# Tuning a minibinder against RecX

How can one small protein complement both exposed hydrocarbon and clustered positive charge? This site on the regulatory protein RecX from Propionimicrobium presents both. Its aromatic and aliphatic side chains offer surfaces to bury, while its arginines and lysines are costly to take out of water without a polar partner.

Target sequence: MARKLALRRLDRRSYSRAELTEYLLGKEVGESAVKEVMDRFEEVGLINDRAYAEMWVRYRHENRKLSKRAISIELRRKGVAEHLINDALQAIDVDQEYEAARQLAVKKARSLGNVDRRTAYRRVAGVLARRGYSSSLVSDVVSAVLDEWCGD

Starting binder, with 69 residues and two helices: SAMERLEQIAIQNNQEMPQFLQQAAERARASEGDDEEDDEQDAAEMRSQRQMFESFAEELVEVLKEDQQ

This is the structural model for those sequences.
Amino acid sequence: MARKLALRRLDRRSYSRAELTEYLLGKEVGESAVKEVMDRFEEVGLINDRAYAEMWVRYRHENRKLSKRAISIELRRKGVAEHLINDALQAIDVDQEYEAARQLAVKKARSLGNVDRRTAYRRVAGVLARRGYSSSLVSDVVSAVLDEWCGD
Amino acid sequence: SAMERLEQIAIQNNQEMPQFLQQAAERARASEGDDEEDDEQDAAEMRSQRQMFESFAEELVEVLKEDQQ
Repeated sequence: MARKLALRRLDRRSYSRAELTEYLLGKEVGESAVKEVMDRFEEVGLINDRAYAEMWVRYRHENRKLSKRAISIELRRKGVAEHLINDALQAIDVDQEYEAARQLAVKKARSLGNVDRRTAYRRVAGVLARRGYSSSLVSDVVSAVLDEWCGD
Repeated sequence: SAMERLEQIAIQNNQEMPQFLQQAAERARASEGDDEEDDEQDAAEMRSQRQMFESFAEELVEVLKEDQQ
């Protein structure tokens, strides 16, 4: 009881179950030993894929302003279950995703020299596309940013 | 016991990694580099995270292989 309560105060998780499982199996630790360790770590809260996904979403969105789509791809590669990914991504609403994309677009536009609008559009849109933003969001954001950039 | 040692290793890792990620996010927020510099910094952070993960996981491997002996 007391040990379980103390572990509950560790509100971050560093790795998915699948990542650690794959590593241990790749080092030829026996399958039953790996399962026993993983089951125990989950039981006491040392591994928690829900908490891991929530942390990863916050980290990647803040660190690189990745879109929800790009973050979901990263979490799938880490072997996190789809429903946990979807739950964690709810922390980023439509306005937050738009604002993150807008901040990236403004930063890129400021770095451009004397280029025409077509070239500016392509270069700014490329940054957003590489972060996984949808084409419709990219179009809306880049057009709005360049209207302000060119109109002033 | 081996399981107790494994748990202690994991507890310490859970205390260290969040601080690392928080510091990485602070560096990213303060960055004024261009796209290539930002991409290179992200790759370096991902390599550092992988190294931390492997160091932690290797400690578990050592304990588990000793227990097999």

The structures are computed, and every effect on binding described here comes from calculation rather than experiment. Each step is compared with the baseline, the best design so far. Residues belong to the binder unless assigned to RecX or the target.

## Step 1: M3→Q + M52→I + E54→F

M3 rests against RecX E36, V37 and R40, E54 lies on target Y23, and M52 has no steady partner. Together, these substitutions are expected to hurt. Q3 retains only target R40, F54 stays on the tyrosine, and I52 remains unengaged. Reduced packing at position 3 may contribute.

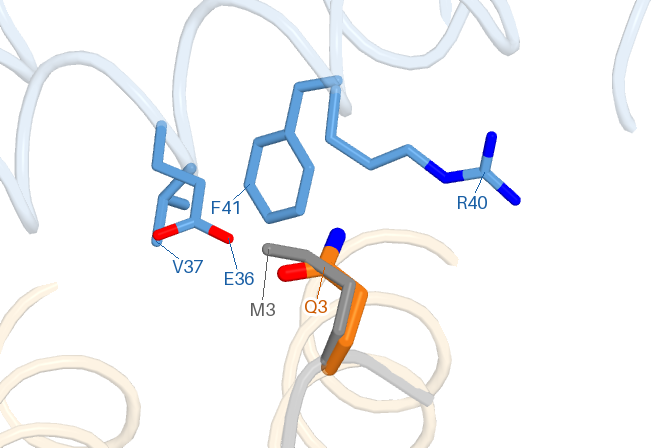
M3→Q beside RecX E36, V37 and R40, with the old side chain gray, the new one orange and target residues blue. In every panel, a dashed line is a polar contact in that particular model; the text goes by what most predictions agree on, which may be fewer bonds.

## Step 2: D38→N + D42→N + L64→W

D38 forms a salt bridge with RecX K107, D42 pairs with target R60 and R64, and L64 touches target L24, V29 and V37. Predicted affinity decreases. The neutral amides lose those bridges, although N42 hydrogen-bonds to RecX R60, and W64 shifts to target E28 and V29. Lost charge and excess bulk are both plausible causes.

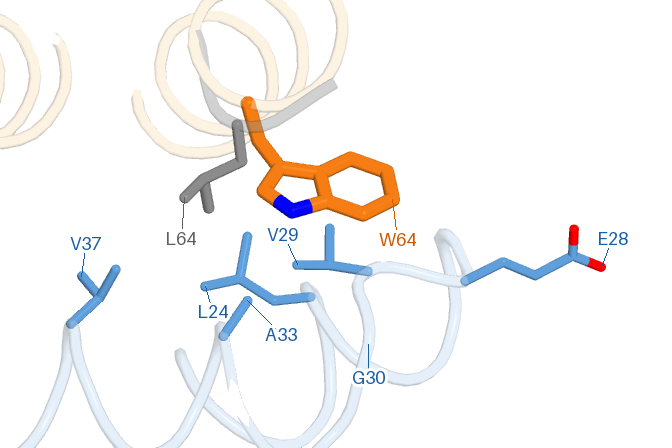
L64→W near RecX L24, E28, V29 and V37.

## Step 3: D39→E + M46→Q + L64→I

D39 pairs with RecX R64, M46 covers target W56, Y59 and R60, and L64 meets target L24, V29 and V37. Predicted affinity is essentially unchanged, so the baseline stays. E39 switches to RecX R130, Q46 only grazes its neighbors, and I64 keeps target V29 and V37. Preserving an acid and an aliphatic group may cushion the change.

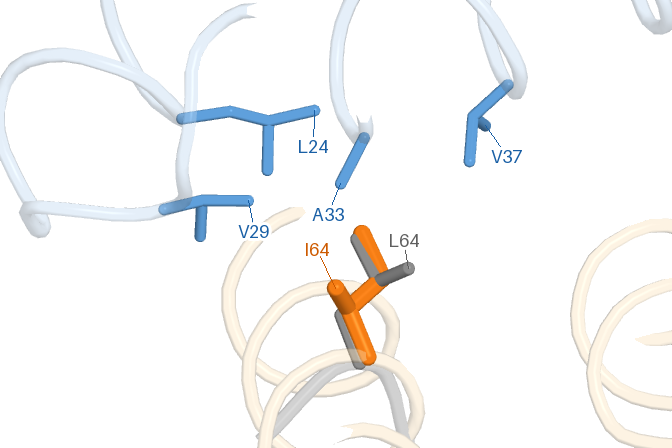
L64→I beside RecX L24, V29 and V37.

## Step 4: L6→F + I11→M + E54→S

L6 touches RecX F41, I11 brushes target L46, and E54 leans on target Y23. The set is strongly disfavored by the calculation. F6 adds RecX V37 and M11 reaches target L7, while S54 nearly leaves the tyrosine. These contacts do not readily explain so large a penalty.

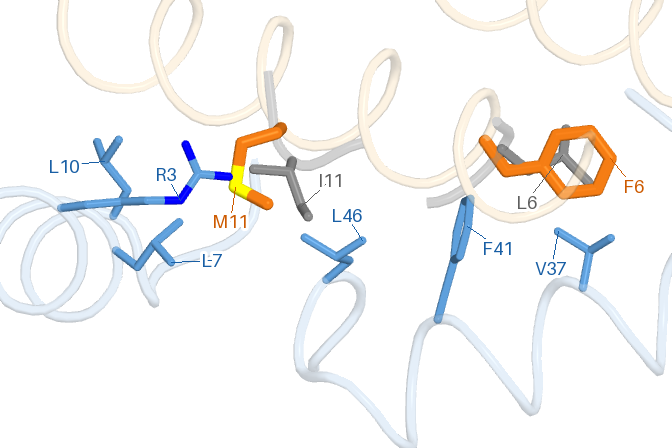
L6→F + I11→M near RecX L7, V37, F41 and L46.

## Step 5: A10→R + L21→R + L60→R

A10 faces RecX F41 and L46, L21 lies on target M55 and Y59, and L60 meets target L20 and F41. Predicted affinity decreases sharply. The binder can no longer be placed reliably, so its contacts are unknown. One likely difficulty is burying two charges beside RecX F41.

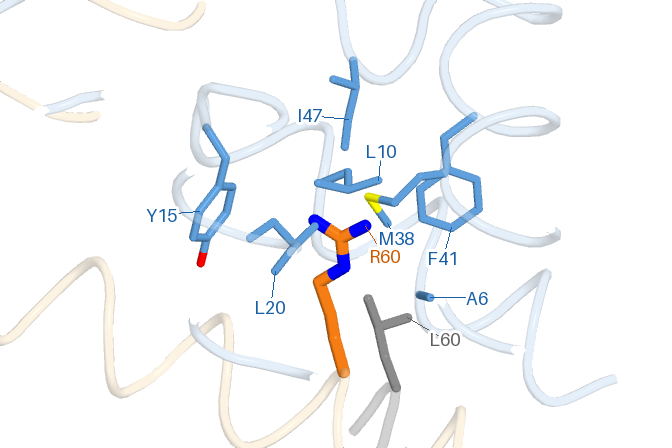
L60→R near RecX Y15, L20 and F41.

## Step 6: M17→L + F53→L + L60→Q

M17 touches RecX S14, F53 spans target Y15, E19, L20 and Y23, and L60 contacts target L20 and F41. This combination is computed to be highly unfavorable, and no dependable bound arrangement emerges. Removing a broad ring while making position 60 polar may undermine the hydrophobic center of the interface.

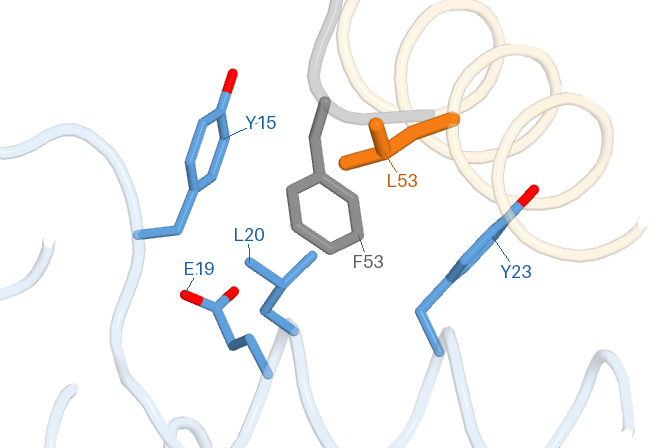
F53→L, laid onto the baseline pose, beside RecX Y15, E19, L20 and Y23.

## Step 7: Q15→N + F56→M + L60→I

Q15 lacks a lasting contact, F56 lies against RecX Y15 and L20, and L60 against target L20 and F41. The calculation finds little difference, and the baseline is retained. N15 skims RecX L10, M56 keeps target Y15, and I60 adds target L24. The patch appears to tolerate some reshaping that keeps it nonpolar.

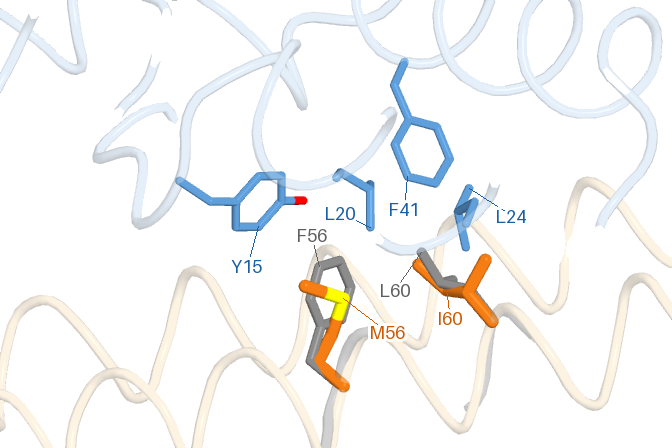
F56→M + L60→I with RecX Y15, L20, L24 and F41.

## Step 8: A10→M + L21→R + D38→E

A10 contacts RecX F41 and L46, L21 touches target M55 and Y59, and D38 pairs with target K107. The set is expected to enhance affinity and becomes the baseline.

M10 extends to RecX L20. R21 keeps the leucine's partners, adds target W56 and hydrogen-bonds to the backbone of target S14. E38 bridges RecX K107 and R131 and makes a backbone hydrogen bond with target R64. Longer reach may be the common benefit, though no substitution is isolated. Arginine can suit a mixed surface because its stem packs while its tip donates hydrogen bonds.

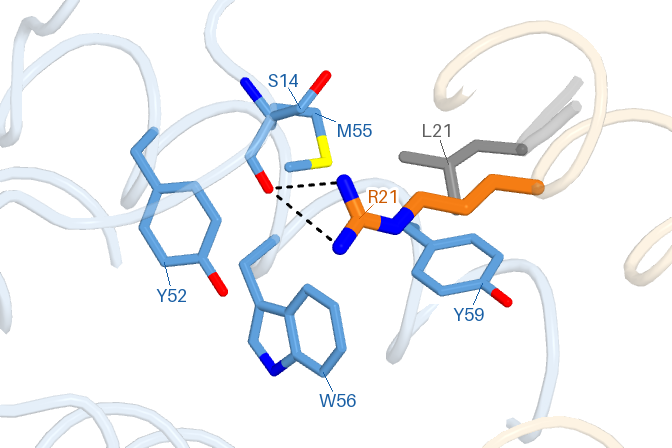
L21→R beside RecX S14, M55, W56 and Y59.

## Step 9: L6→A + N13→S + A25→S

In this baseline, L6 touches RecX V37 and F41, N13 hydrogen-bonds to target Y15, and A25 rests on target Y59. Predicted affinity increases, and all three substitutions carry forward. A6 keeps RecX F41, S13 preserves the hydrogen bond, and S25 makes only glancing contact. Elsewhere, E7, A28 and V61 gain packing against target F41, N63 and V29, respectively, suggesting that the helices settle differently.

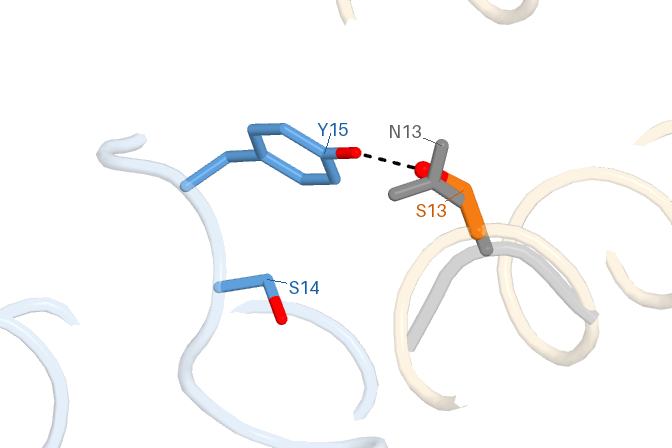
N13→S next to RecX S14 and Y15.

## Step 10: M46→E + F53→W + L64→T

M46 lies on RecX Y59 and R60, F53 among target Y15, E19, L20 and Y23, and L64 on target L24, V29 and V37. The changes are expected to reduce affinity. W53 keeps its neighbors and adds hydrogen bonds, but E46 disengages, T64 holds only RecX V29, and R21 loses target S14 and W56. Those losses probably outweigh the new bonds.

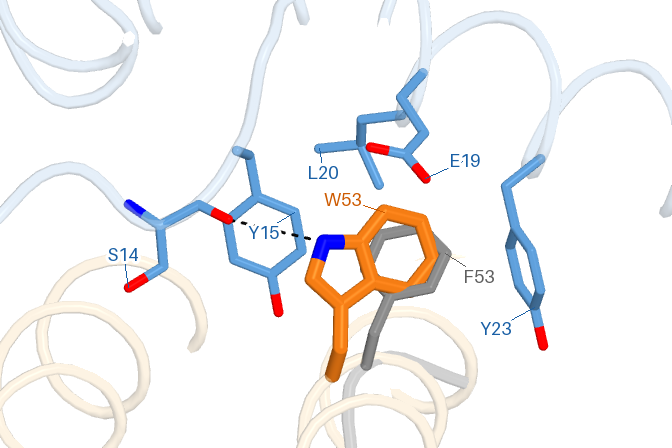
F53→W among RecX S14, Y15, E19, L20 and Y23.

## Step 11: D35→N + Q49→T + E58→K

D35 pairs with RecX K108 and R130, Q49 hydrogen-bonds to target Y59, and E58 engages target Y23 and K27. The trio is disfavored by the calculation. N35 packs against RecX K108 and V127 without salt bridges, while T49 and K58 scarcely reach their tyrosines. Stripping acids from beside basic residues is a likely cost.

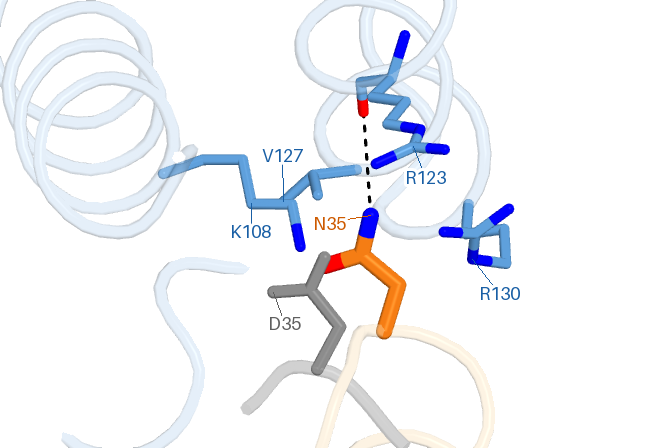
D35→N near RecX K108, V127 and R130.

## Step 12: N14→D + E38→A + A57→L

N14 touches RecX D11 and hydrogen-bonds to target S14 and the target L46 backbone. E38 bridges RecX K107 and R131, and A57 sits on target Y23. These substitutions are expected to hurt substantially. D14 keeps only RecX S14, A38 loses both bridges, and L57 adds target L20. Aspartate's side chain cannot donate to a backbone carbonyl and may repel RecX D11, perhaps compounding the lost bridges.

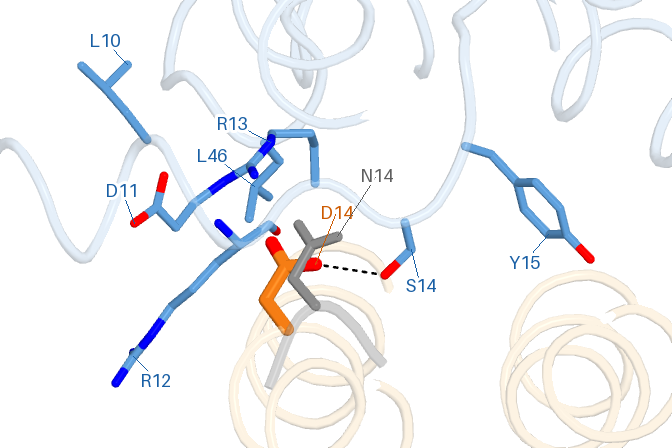
N14→D beside RecX D11, S14 and L46.

## Step 13: M10→A + Q19→E + Q49→E

M10 contacts RecX Y15, L20, F41 and L46, Q19 has no regular partner, and Q49 hydrogen-bonds to target Y59. The computed effect is about neutral, leaving the baseline in place. A10 retains RecX F41 and L46, position 19 stays free, and E49 keeps its bond and adds target W56. Methionine's extra reach may be dispensable, unless the glutamates compensate.

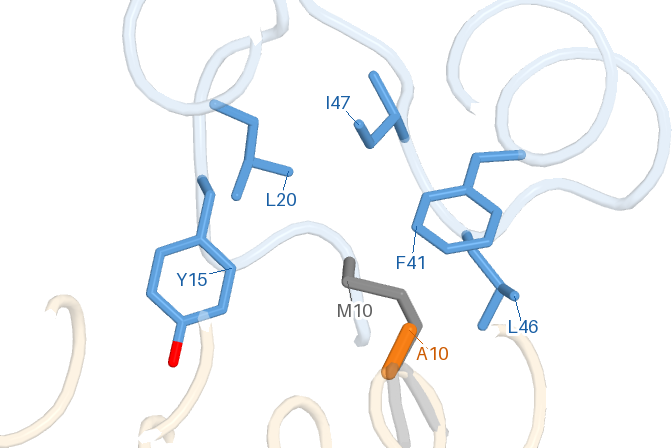
M10→A with RecX Y15, L20, F41 and L46.

## Step 14: A24→V + E38→S + M46→I

A24 makes a backbone hydrogen bond with RecX N63, E38 pairs with target K107 and R131, and M46 covers target Y59 and R60. The result is computed to be unfavorable. V24 meets RecX Y59, I46 hardly reaches target R60, and S38 hydrogen-bonds to target R64. That neutral bond may be a poor replacement for the salt bridges.

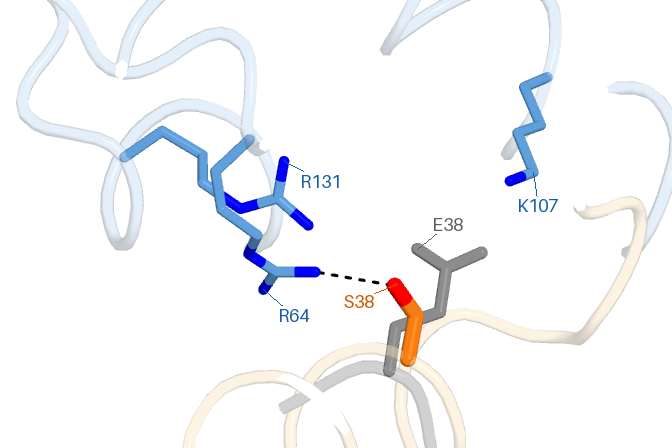
E38→S near RecX R64, K107 and R131.

## Step 15: A6→L + S31→H + V61→M

A6 touches RecX F41, loop residue S31 grazes target K107, and V61 meets target Y23, K27 and V29. Predicted affinity holds roughly level, and the baseline stands. L6 adds RecX V37, H31 has no stable contact, and M61 keeps only target K27. The packing lost may be unimportant or offset by the gain.

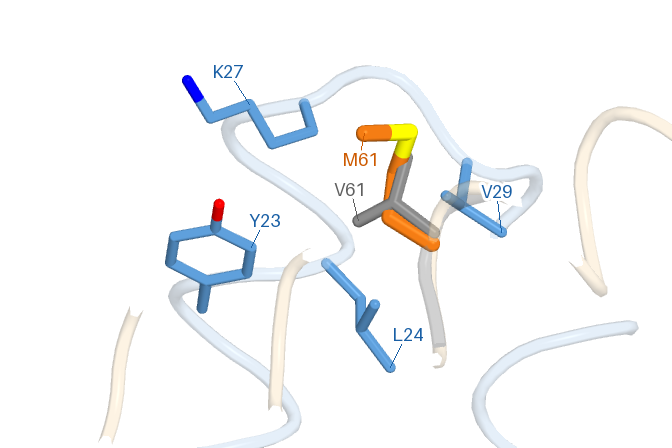
V61→M beside RecX Y23, K27 and V29.

## Step 16: N14→W + Q15→Y + P18→Y

N14 hydrogen-bonds to RecX S14 and L46, Q15 is unengaged, and P18 brushes target S14. The set is expected neither to help nor to hurt, and is not kept. W14 spreads over RecX L7, L10, R12 and R13, Y18 meets target L10 and R12, and position 15 remains free. Aromatic packing plausibly makes up for the lost hydrogen bonds.

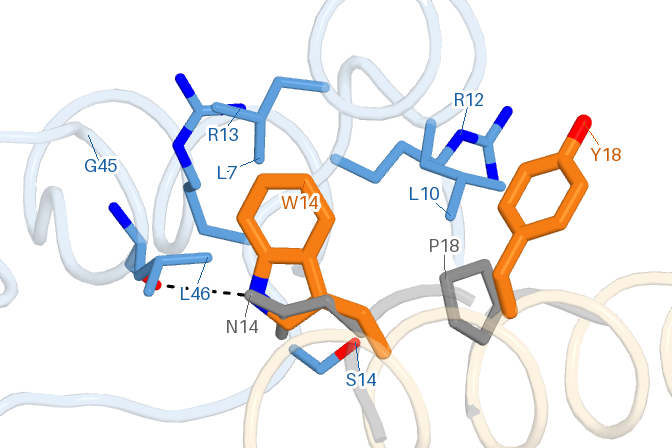
N14→W + P18→Y near RecX L7, L10, R12 and R13.

## The resulting design: L6→A + A10→M + N13→S + L21→R + A25→S + D38→E

The best design combines steps 8 and 9. It has a confidently modelled interface and is favored over the start by the calculation.

Final sequence: SAMERAEQIMIQSNQEMPQFRQQASERARASEGDDEEEDEQDAAEMRSQRQMFESFAEELVEVLKEDQQ

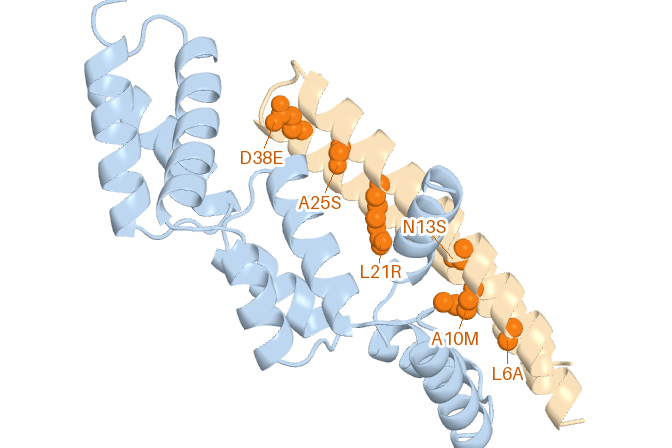
The final complex, with RecX pale blue, the binder pale orange and side chains that differ from the start as orange spheres.

## What RecX wants from a binder

Because substitutions come in groups, preferences at single positions are inferences. The predictions favor acids at binder positions 35, 38, 39 and 42, facing RecX R60, R64, K107, K108, R130 and R131, and at 58, facing target K27.

They also favor nonpolar side chains at 3, 10, 53, 60, 61 and 64, covering the surface around RecX Y15, L20, Y23, V29, V37 and F41. Phenylalanine remains the choice at 53, while alanine or methionine appears acceptable at 10, and leucine or isoleucine at 60 and 64.

Between these regions, the favored design uses side chains that both pack and hydrogen-bond: S13, N14, R21 and Q49. Tryptophan at 14, accompanied by tyrosines at 15 and 18, gives a comparable prediction.

The calculations argue against combinations that neutralize the acids, put charged or polar groups at 60, or bring aspartate to 14. Extra contacts alone do not ensure higher predicted affinity, so weigh each gain against what the rest of the interface gives up.